The target is a DUF7522 family protein from Haladaptataceae, or possibly one domain of it.

Target sequence: MRERVNRLADELKTELGDDIHGVFYGDFVHADYSVSYLHEGVQESFTPAEIRTLVDVVVDEQIVPHDHDELTHLLGDLDFTIRSFENSTHFLVWNSMENEGVFVGTSSDPTCFTPTVAALHSLVLHD

Starting minibinder sequence: MTKEEIEELKEEFREIIHSLFSAINRFARDNPEDEEITYELLEAFYGIYRAFEEIIRELEEAQ

Modelled complex:
């Protein structure tokens, strides 16, 4: 996990420049997660408590879905979710069996979508 | 340093960052009223994170 996430972060830094805001990974539910990349502008724009609050919202709204059985049966496993806000876009890959995932934050620029989704899709497909 | 030595150092730094960040987050979750000390711990953490990142960047640029 860690090595693949760090390569993903390096790739996104190259592809997105200042538009990549952060890459986090691990067990967000139990506060056992780490940072692979954090842009200096994010640290200056948000307090550490505000960043923690954003992560807690991700846990509540993107990690704890309750409809897995019906949708998973019809559509297959959920690969990742995306939430687009006015000022940022948040991408989450979550593995409920391993209780771990990857969160990527970017600017709201739509040009961030394709490189970020491609990198996350490559992460999901690899062993 | 060789490329292999740099990668090994990156992994060591990431292990330290993981342990420290996880401990701070657990403290903050268990002690929500202690926002001032949590803020101080995270500021120190981000300082260490940036120092580690700068060290690796300089080593890689010397390659």
């Amino acid at each position: 996990m860690r090595e693949r996430v760090n390569r993903l972060a390096d790739e996104l830094k190259t592809e997105l420049g200042d538009d990549i805001h952060g890459v986090f990974y691990g067990d967000f539910v139990h506060a056992d997660y780490s940072v692979s990349y954090l842009h200096e502008g994010v640290q200056e724009s948000f307090t550490p408590a505000e960043i923690r609050t954003l992560v807690d919202v991700v846990v509540d709204e993107q990690i704890v879905p309750h409809d897995h059985d019906e949708l998973t049966h019809l559509l297959g496993d959920l690969d990742f979710t995306i939430r687009s806000f006015e000022n940022s876009t948040h991408f989450l890959v979550w593995n409920s069996m391993e209780n771990e995932g990857v969160f990527v934050g970017t600017s709201s620029d739509p040009t961030c979508f394709t490189p970020t989704v491609a990198a996350l899709h490559s992460l999901v497909l690899h062993d | 340093m060789t490329k292999e030595e740099i990668e090994e150092l990156k992994e060591e730094f990431r292990e330290i960052i993981h342990s420290l960040f996880s401990a701070i987050n657990r403290f903050a979750r268990d002690n929500p009223e202690d926002e001032e000390i949590t803020y101080e711990l995270l500021e120190a953490f981000y300082g260490i994170y940036r120092a580690f990142e700068e060290i690796i960047r300089e080593l890689e640029e010397a390659q």

Every structure and binding outcome here comes from computation, and none is measured.

## Mutant 1: F45K

F45, on the binder's second helix, packs against V35 in a target strand. In the prediction, F45K appears to impair binding. The mutant has no reliable bound pose, so its contacts are unknown, but a charged lysine is probably a poor partner for the nonpolar valine. The starting design remains the parent sequence.

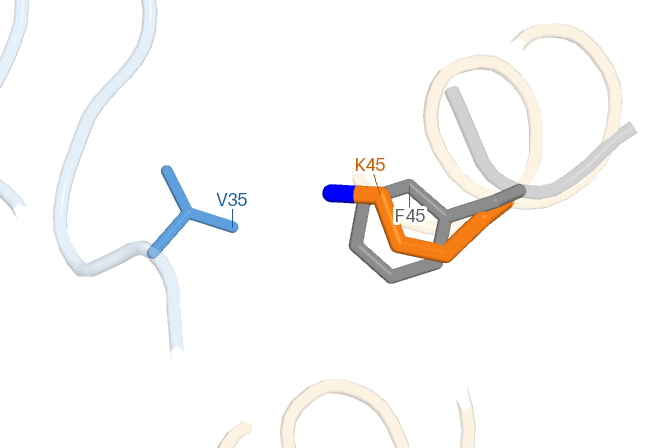
F45K beside target V35, with the mutant laid onto the earlier design's pose, the old side chain gray, the new one orange and target residues blue. The close-ups each come from a single predicted structure, whose polar contacts are dashed; the description keeps to bonds found in a majority of the models.

## Mutant 2: S22G, Y39M and E53K

Binder S22, on the first helix, hydrogen-bonds to target D32 and the backbone of A31. On the second helix, Y39 has no consistent partner and E53 forms a salt bridge with target K13.

With these mutations present, the binder's hold is expected to loosen, and they are dropped. No dependable complex emerges. Glycine removes a hydroxyl and tends to destabilize helices, while K53 could repel target K13, but the effects cannot be separated.

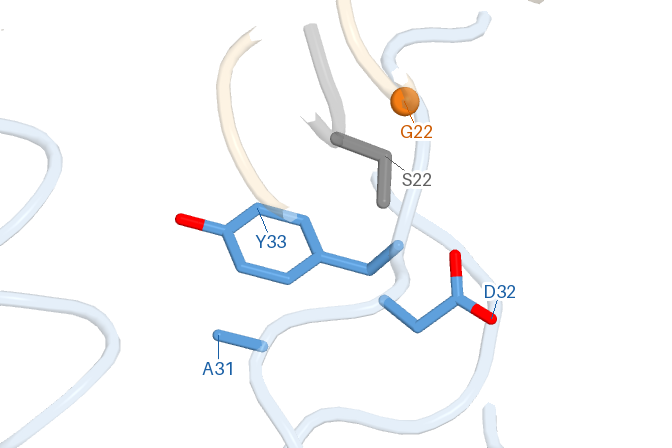
S22G with target A31, D32 and Y33.

## Mutant 3: F21M, R26E and Y49R

On the binder's first helix, F21 lies against target F24, Y33 and S34, and R26 grazes target A31. On the second, Y49 rests on target V35 and Y37 and hydrogen-bonds to the backbone of L38.

Through these mutations, predicted affinity falls, so the parent sequence stays. The mutant's placement is uncertain. Losing aromatic rings from the contact with the target's strands is a plausible cause, though the charge reversal may also contribute.

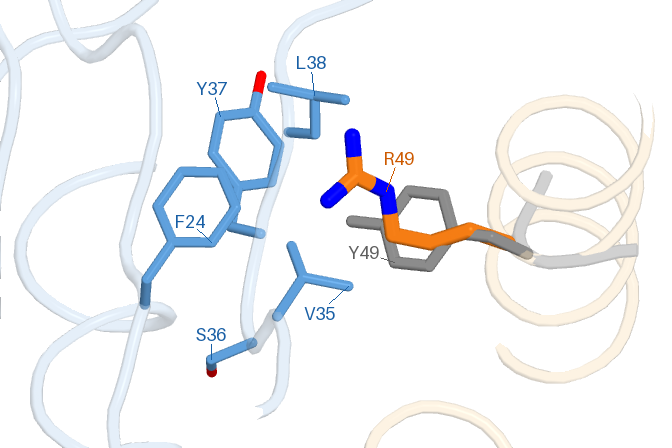
Y49R, laid onto the earlier design's pose, with target F24 and V35 through L38.

## Mutant 4: R14S and Y46Q

R14, on the binder's first helix, leans on R2 and N6 in a target helix. Y46, on the second, covers target L38 and P48.

The pair makes predicted binding weaker and is discarded. There is no trustworthy pose to inspect. Both replacements are smaller and may leave target surface uncovered, but neither can be blamed individually.

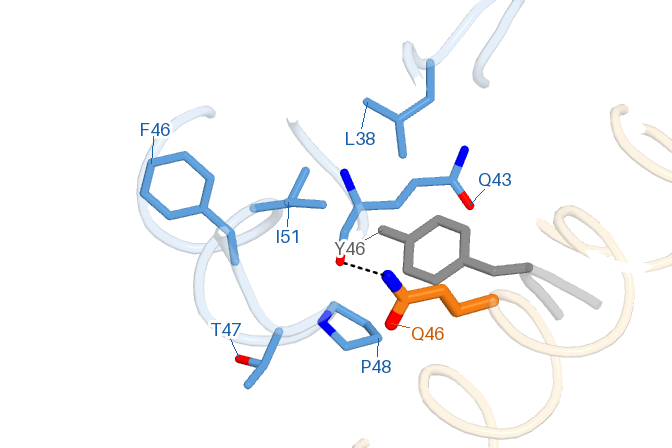
Y46Q with nearby target residues, including L38, Q43 and P48.

## Mutant 5: I17T and Y39H

I17, on the binder's first helix, only brushes target S34 and V35, and binder Y39 has no regular contact. Taken as a pair, I17T and Y39H appear neutral for predicted binding, and the parent sequence is unchanged.

T17 skims target S34, and H39 finds no partner. Binder H18 gains a hydrogen bond to target Y25, and binder N25 one to the backbone of target Y33, while binder Y49 leaves target V35. The mutated positions probably tolerate these replacements because they contribute little here.

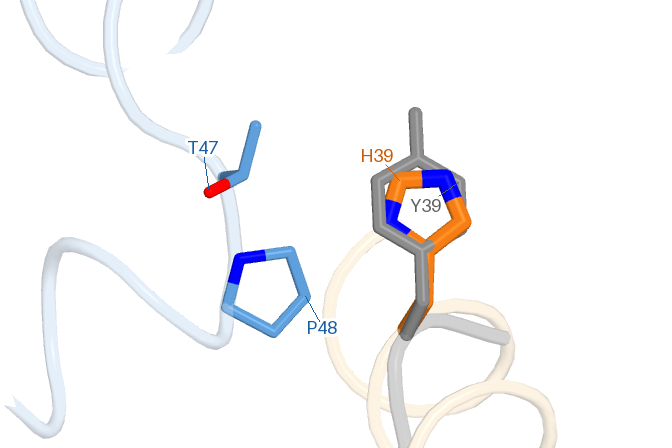
Y39H with target T47 and P48.

## Mutant 6: S19D

S19, on the binder's first helix, makes no lasting contact with the target. The S19D mutant's affinity is estimated to be close to that of the parent sequence, which is retained.

D19 just reaches target R2 without forming a salt bridge, and binder N25 gains a hydrogen bond to the backbone of target Y33. The charges of D19 and R2 are complementary, but so slight a contact seems to add little.

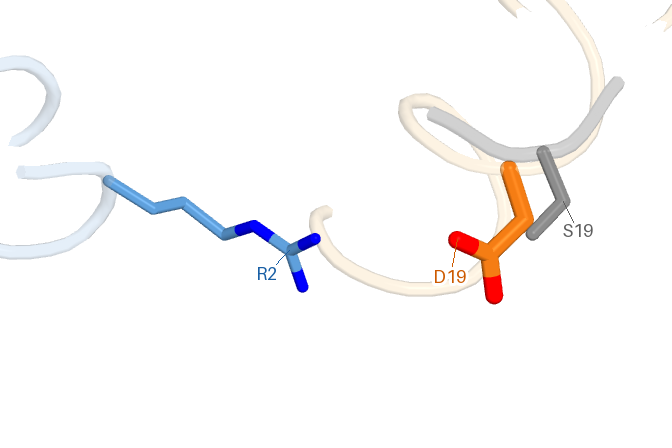
S19D with target R2.

## Mutant 7: K10V, E15Q and R50I

On the binder's first helix, K10 grazes target D10, and E15 forms a salt bridge with target R2. On the second, R50 lightly touches target E40 and Q43.

These mutations appear to impair binding in the model and are not kept. The bound arrangement is unresolved. Each removes a charge near an opposite charge on the target, so weaker electrostatic attraction is a reasonable guess.

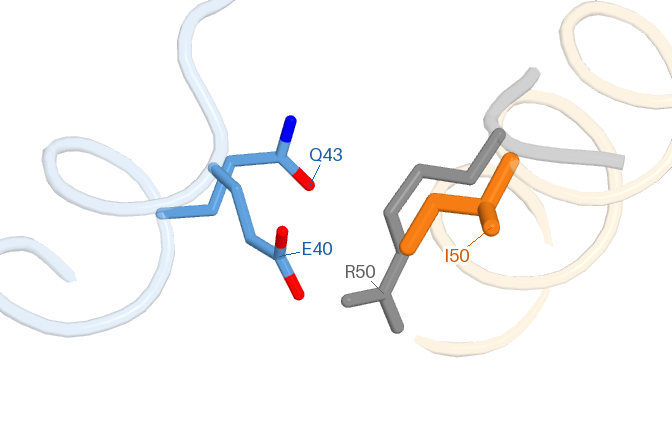
R50I with target E40 and Q43.

## Mutant 8: H18Q and Y39D

H18, on the binder's first helix, hydrogen-bonds to target D32 and lies against D32, Y33 and S34. Binder Y39 has no stable partner. Provided both mutations are present, the binder's hold is predicted to tighten greatly. This mutant becomes the parent sequence.

Q18 hydrogen-bonds to target R2, N6, Y25 and the backbone of V35, and its own backbone bonds to target S34. D39 forms a salt bridge with target R52. Binder R26 now pairs with target D32, and binder F21 reaches target V35 as Y49 leaves it.

Glutamine's flexible amide both donates and accepts hydrogen bonds, which may suit this polar site between the target's helix and strands. Since the mutations arrive together, neither earns sole credit.

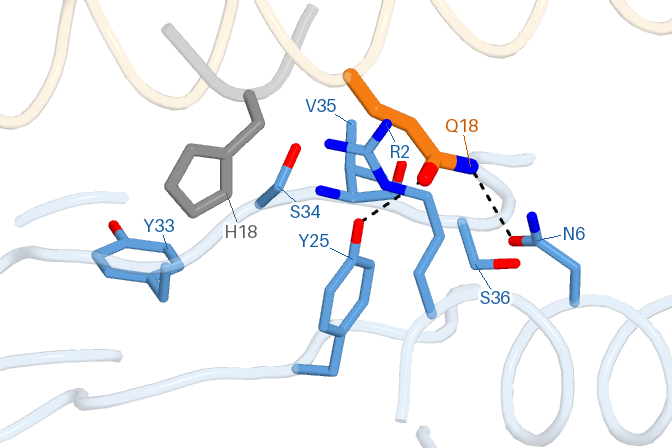
H18Q with target R2, N6, Y25 and Y33 through S36.

## Mutant 9: F21V

Binder F21 now sits against target F24, Y33, S34 and V35. Through F21V alone, predicted affinity falls sharply, and phenylalanine stays.

The model cannot place this mutant with confidence. Valine is hydrophobic too, but is probably too short to cover the patch, and its branched shape is less favorable in a helix.

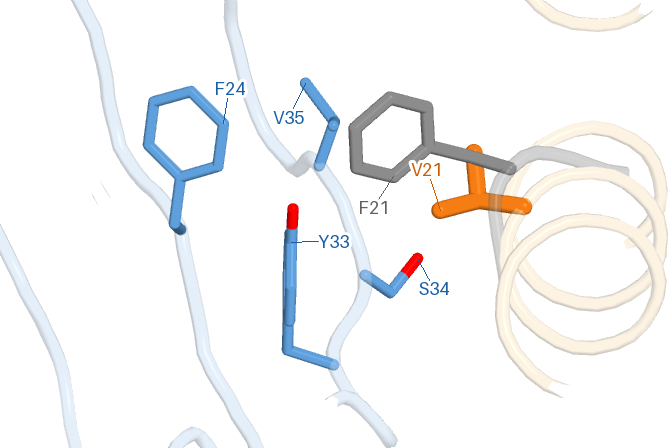
F21V with target F24, Y33, S34 and V35.

## Mutant 10: E35L and F45Y

On the binder's second helix, E35 has no persistent target contact, while F45 rests on target V35. E35L and F45Y together make computed binding much weaker and are rejected.

No convincing pose results. Tyrosine's hydroxyl may fit poorly at a nonpolar contact, but an effect of the new leucine cannot be excluded.

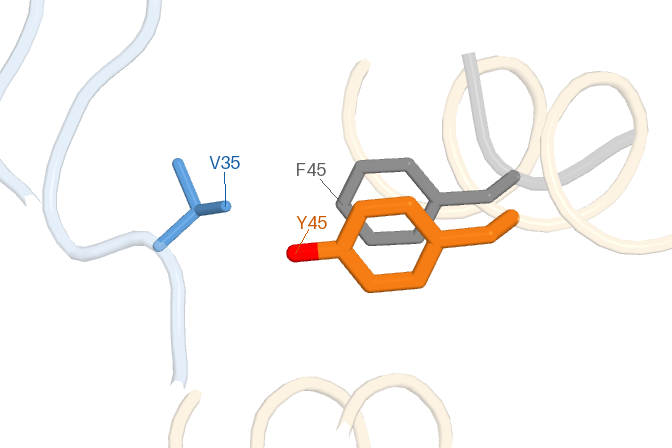
F45Y with target V35.

## Mutant 11: Q18F and D39Y

Binder Q18 hydrogen-bonds to target R2, N6, Y25 and the backbone of V35, and binder D39 pairs with target R52. Taken together, Q18F and D39Y appear to disfavor binding in the prediction, so the parent sequence stands.

F18 lies against target R2, Y25 and S34, keeping only its backbone hydrogen bond to S34. Y39 touches target A49 in place of the salt bridge. Binder E15 regains a salt bridge with target R2, but binder R50 loses a hydrogen bond to target Q43. The added rings apparently do not repay the lost polar interactions.

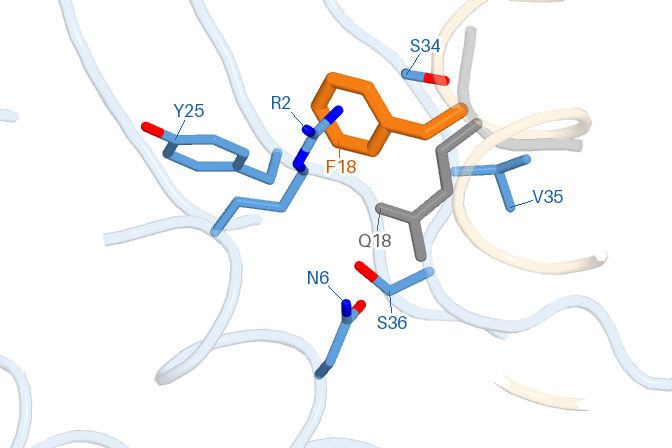
Q18F with target R2, N6, Y25 and S34 through S36.

## Mutant 12: R14L

In this parent sequence, binder R14 lies along target N6 and forms a salt bridge with target D10. The R14L mutant's affinity is estimated to be lower, and arginine is retained.

L14 makes only glancing contact with target N6 and S36. Binder K10 takes over the bridge to D10 but comes close to the like charge of target K13, and hydrogen bonds to target D32 and Q43 disappear. Arginine's reach and charge both seem useful here.

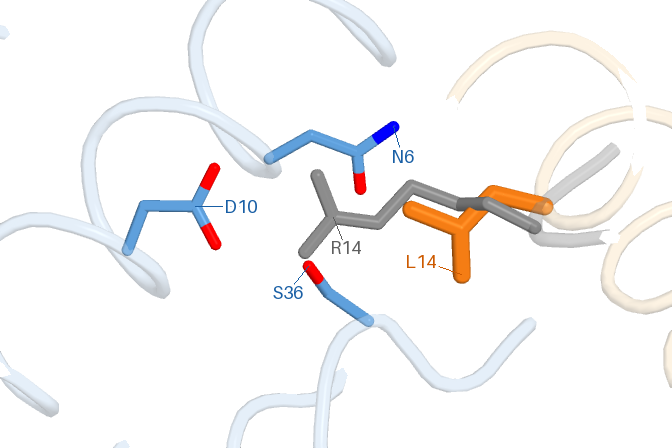
R14L with target N6, D10 and S36.

## Mutant 13: F45D

The ring of binder F45 covers target V35. According to the model, F45D appears to impair binding severely, and it is dropped.

The mutant has no well-defined pose. Aspartate is short and costly to remove from water. With lysine also faring poorly, the likely issue is lost nonpolar packing, whichever charge replaces it.

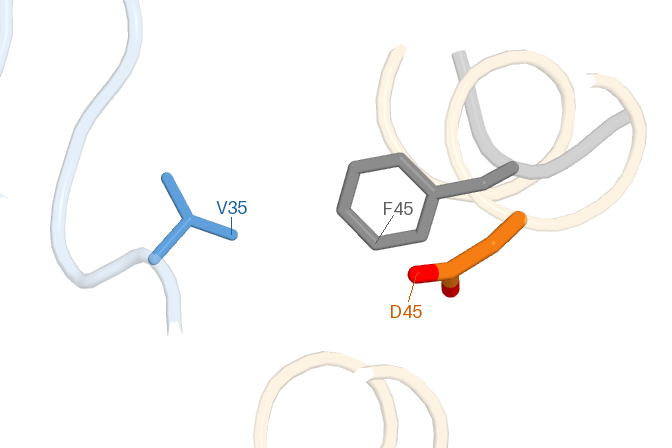
F45D with target V35.

## Mutant 14: Q18N

Binder Q18 links target R2 and N6 to Y25 and V35 through its amide. With Q18N present, the binder's hold is expected to loosen greatly, so glutamine stays.

No reliable complex is obtained. Asparagine offers the same amide on a chain one methylene shorter, which suggests that reach matters as well as chemistry.

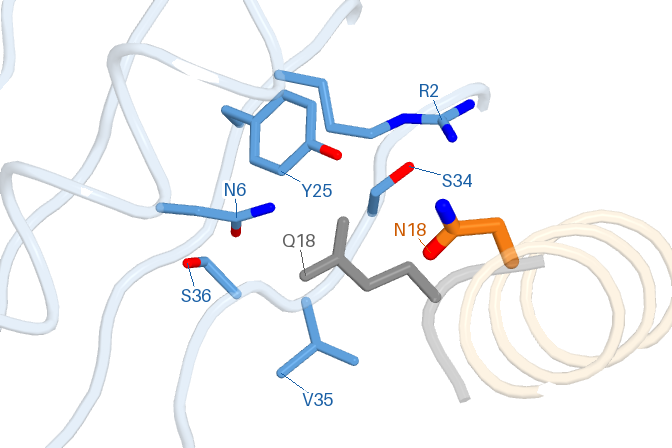
Q18N with target R2, N6, Y25 and S34 through S36.

## Mutant 15: S19D

In the parent sequence carrying Q18 and D39, binder S19 brushes target R2. Through S19D, predicted affinity rises substantially, and this mutant becomes the parent sequence.

D19 forms a salt bridge with target R2, as does binder E15, and binder R14 gains hydrogen bonds to target N6 and S36. The same mutation was neutral in the starting design. Perhaps Q18 now holds R2 where the aspartate can reach it. A mutation's value can depend on the surrounding sequence.

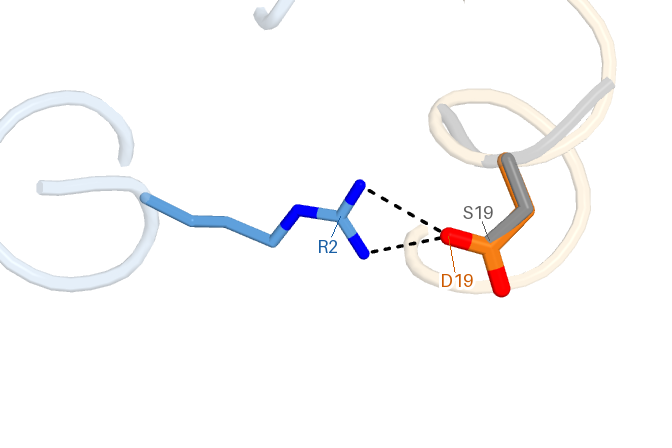
S19D with target R2.

## Mutant 16: D19K

Binder D19 is paired with the positive charge of target R2. D19K makes modelled binding weaker, and aspartate is kept.

K19 has no consistent target contact. Binder Q18 loses its hydrogen bond to target R2, though it regains one to the backbone of V35, and binder R14 loses one to target N6. Reversing the charge removes the salt bridge and probably unsettles the network around it.

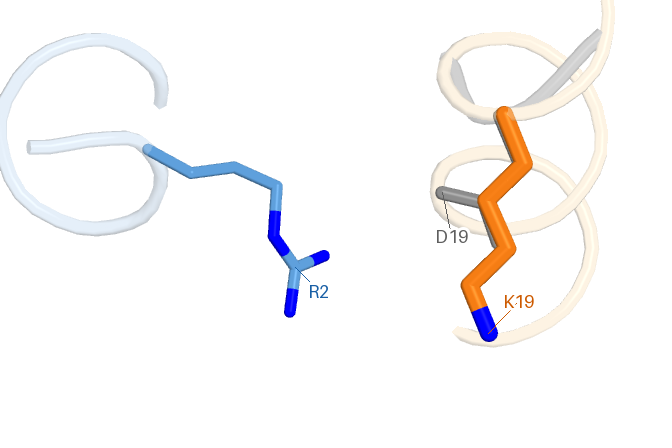
D19K with target R2.

## Mutant 17: I17T, F21Y and Y46Q

Binder I17 now has no regular partner. Binder F21 covers target F24, Y33, S34 and V35, and binder Y46 rests on target L38, Q43 and P48. Taken as a set, these mutations appear to favor binding in the prediction, and all enter the parent sequence.

T17 grazes target S34, Y21 preserves the ring's contacts, and Q46 keeps target Q43 and P48 but leaves L38. Binder N25 gains a hydrogen bond to target R52 and binder Y49 packs against target Q43, while binder R14 loses its hydrogen bonds to target N6 and S36.

These exchanges do not clearly explain the gain or single out a mutation. They do show that Y46Q, earlier part of a poorer mutant, can belong to an improved one.

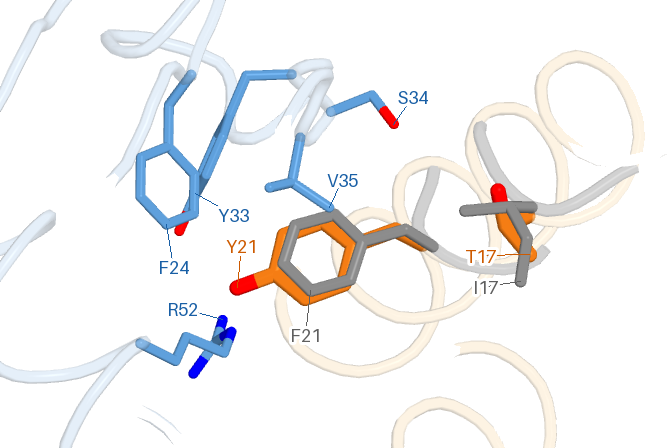
F21Y and I17T with target F24, Y33, S34, V35 and R52.

## Mutant 18: Q18N

The side chain of binder Q18 still hydrogen-bonds to target R2, N6 and Y25 and packs against V35. The Q18N mutant's affinity is estimated to be lower than that of the parent sequence, which stays.

This time a pose is available. N18 keeps the bond to target Y25 and its backbone bond to S34, but loses the bonds to R2 and N6 and the packing on V35. This supports the inference that asparagine is too short to span the site.

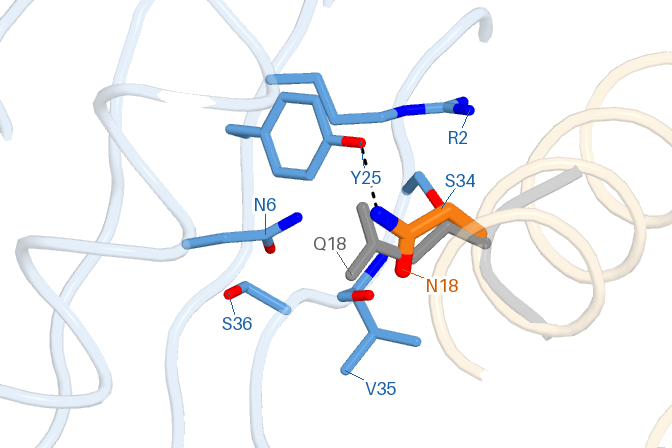
Q18N with target R2, N6, Y25 and S34 through S36.

## Mutant 19: E43R and F45Y

On the binder's second helix, E43 lies against target P48 and F45 against target V35. In the model, E43R and F45Y appear to impair binding severely, and neither is kept.

R43 has no lasting contact, Y45 hardly reaches target V35, and binder Y21 loses target F24. Both mutants containing F45Y fare much worse, hinting that its hydroxyl disturbs the packing, although it is never tested alone.

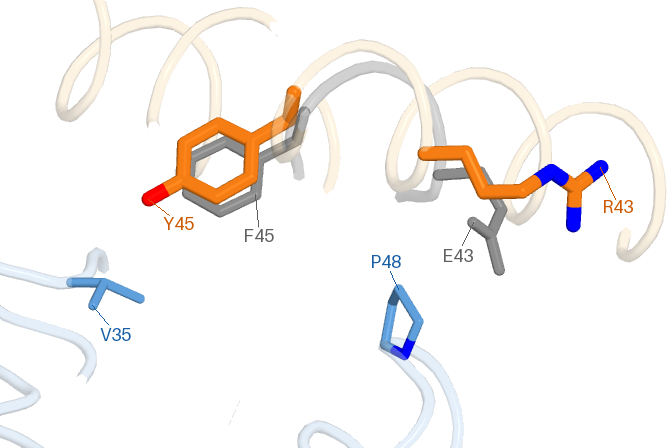
E43R and F45Y with target V35 and P48.

## What the target wants

The best design is mutant 17, which carries I17T, H18Q, S19D, F21Y, Y39D and Y46Q. Its modelled interface is confident, and its predicted binding is far stronger than the starting design's.

Final sequence: MTKEEIEELKEEFREITQDLYSAINRFARDNPEDEEITDELLEAFQGIYRAFEEIIRELEEAQ

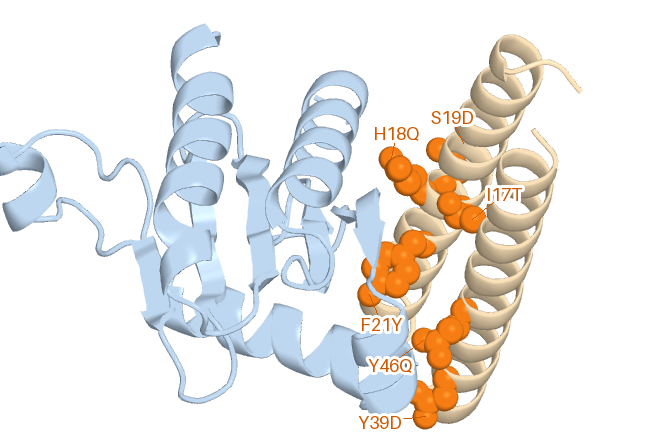
The final complex, with the target pale blue, the binder pale orange and side chains that differ from the start as orange spheres.

At the polar end of the site, the predictions favor glutamine at binder position 18, long enough to join target R2, N6 and Y25. They favor acidic residues at binder 15 and 19 around target R2, and arginine at 14 facing target D10.

Against the target's strands, they favor an aromatic ring at binder 21, either phenylalanine or tyrosine, and phenylalanine at 45 on target V35. Supporting contacts are less directly tested. Binder N25, R26 and R29 engage target H30 through Y33, while binder L42, E43, Q46, Y49 and R50 cover the region of target L38, Q43 and P48. Binder D39 is retained, but its salt bridge is not among the final contacts.

The predictions disfavor a shorter amide at binder 18, a positive charge at 19, leucine at 14, a small side chain at 21, and either charge, or probably tyrosine, at 45.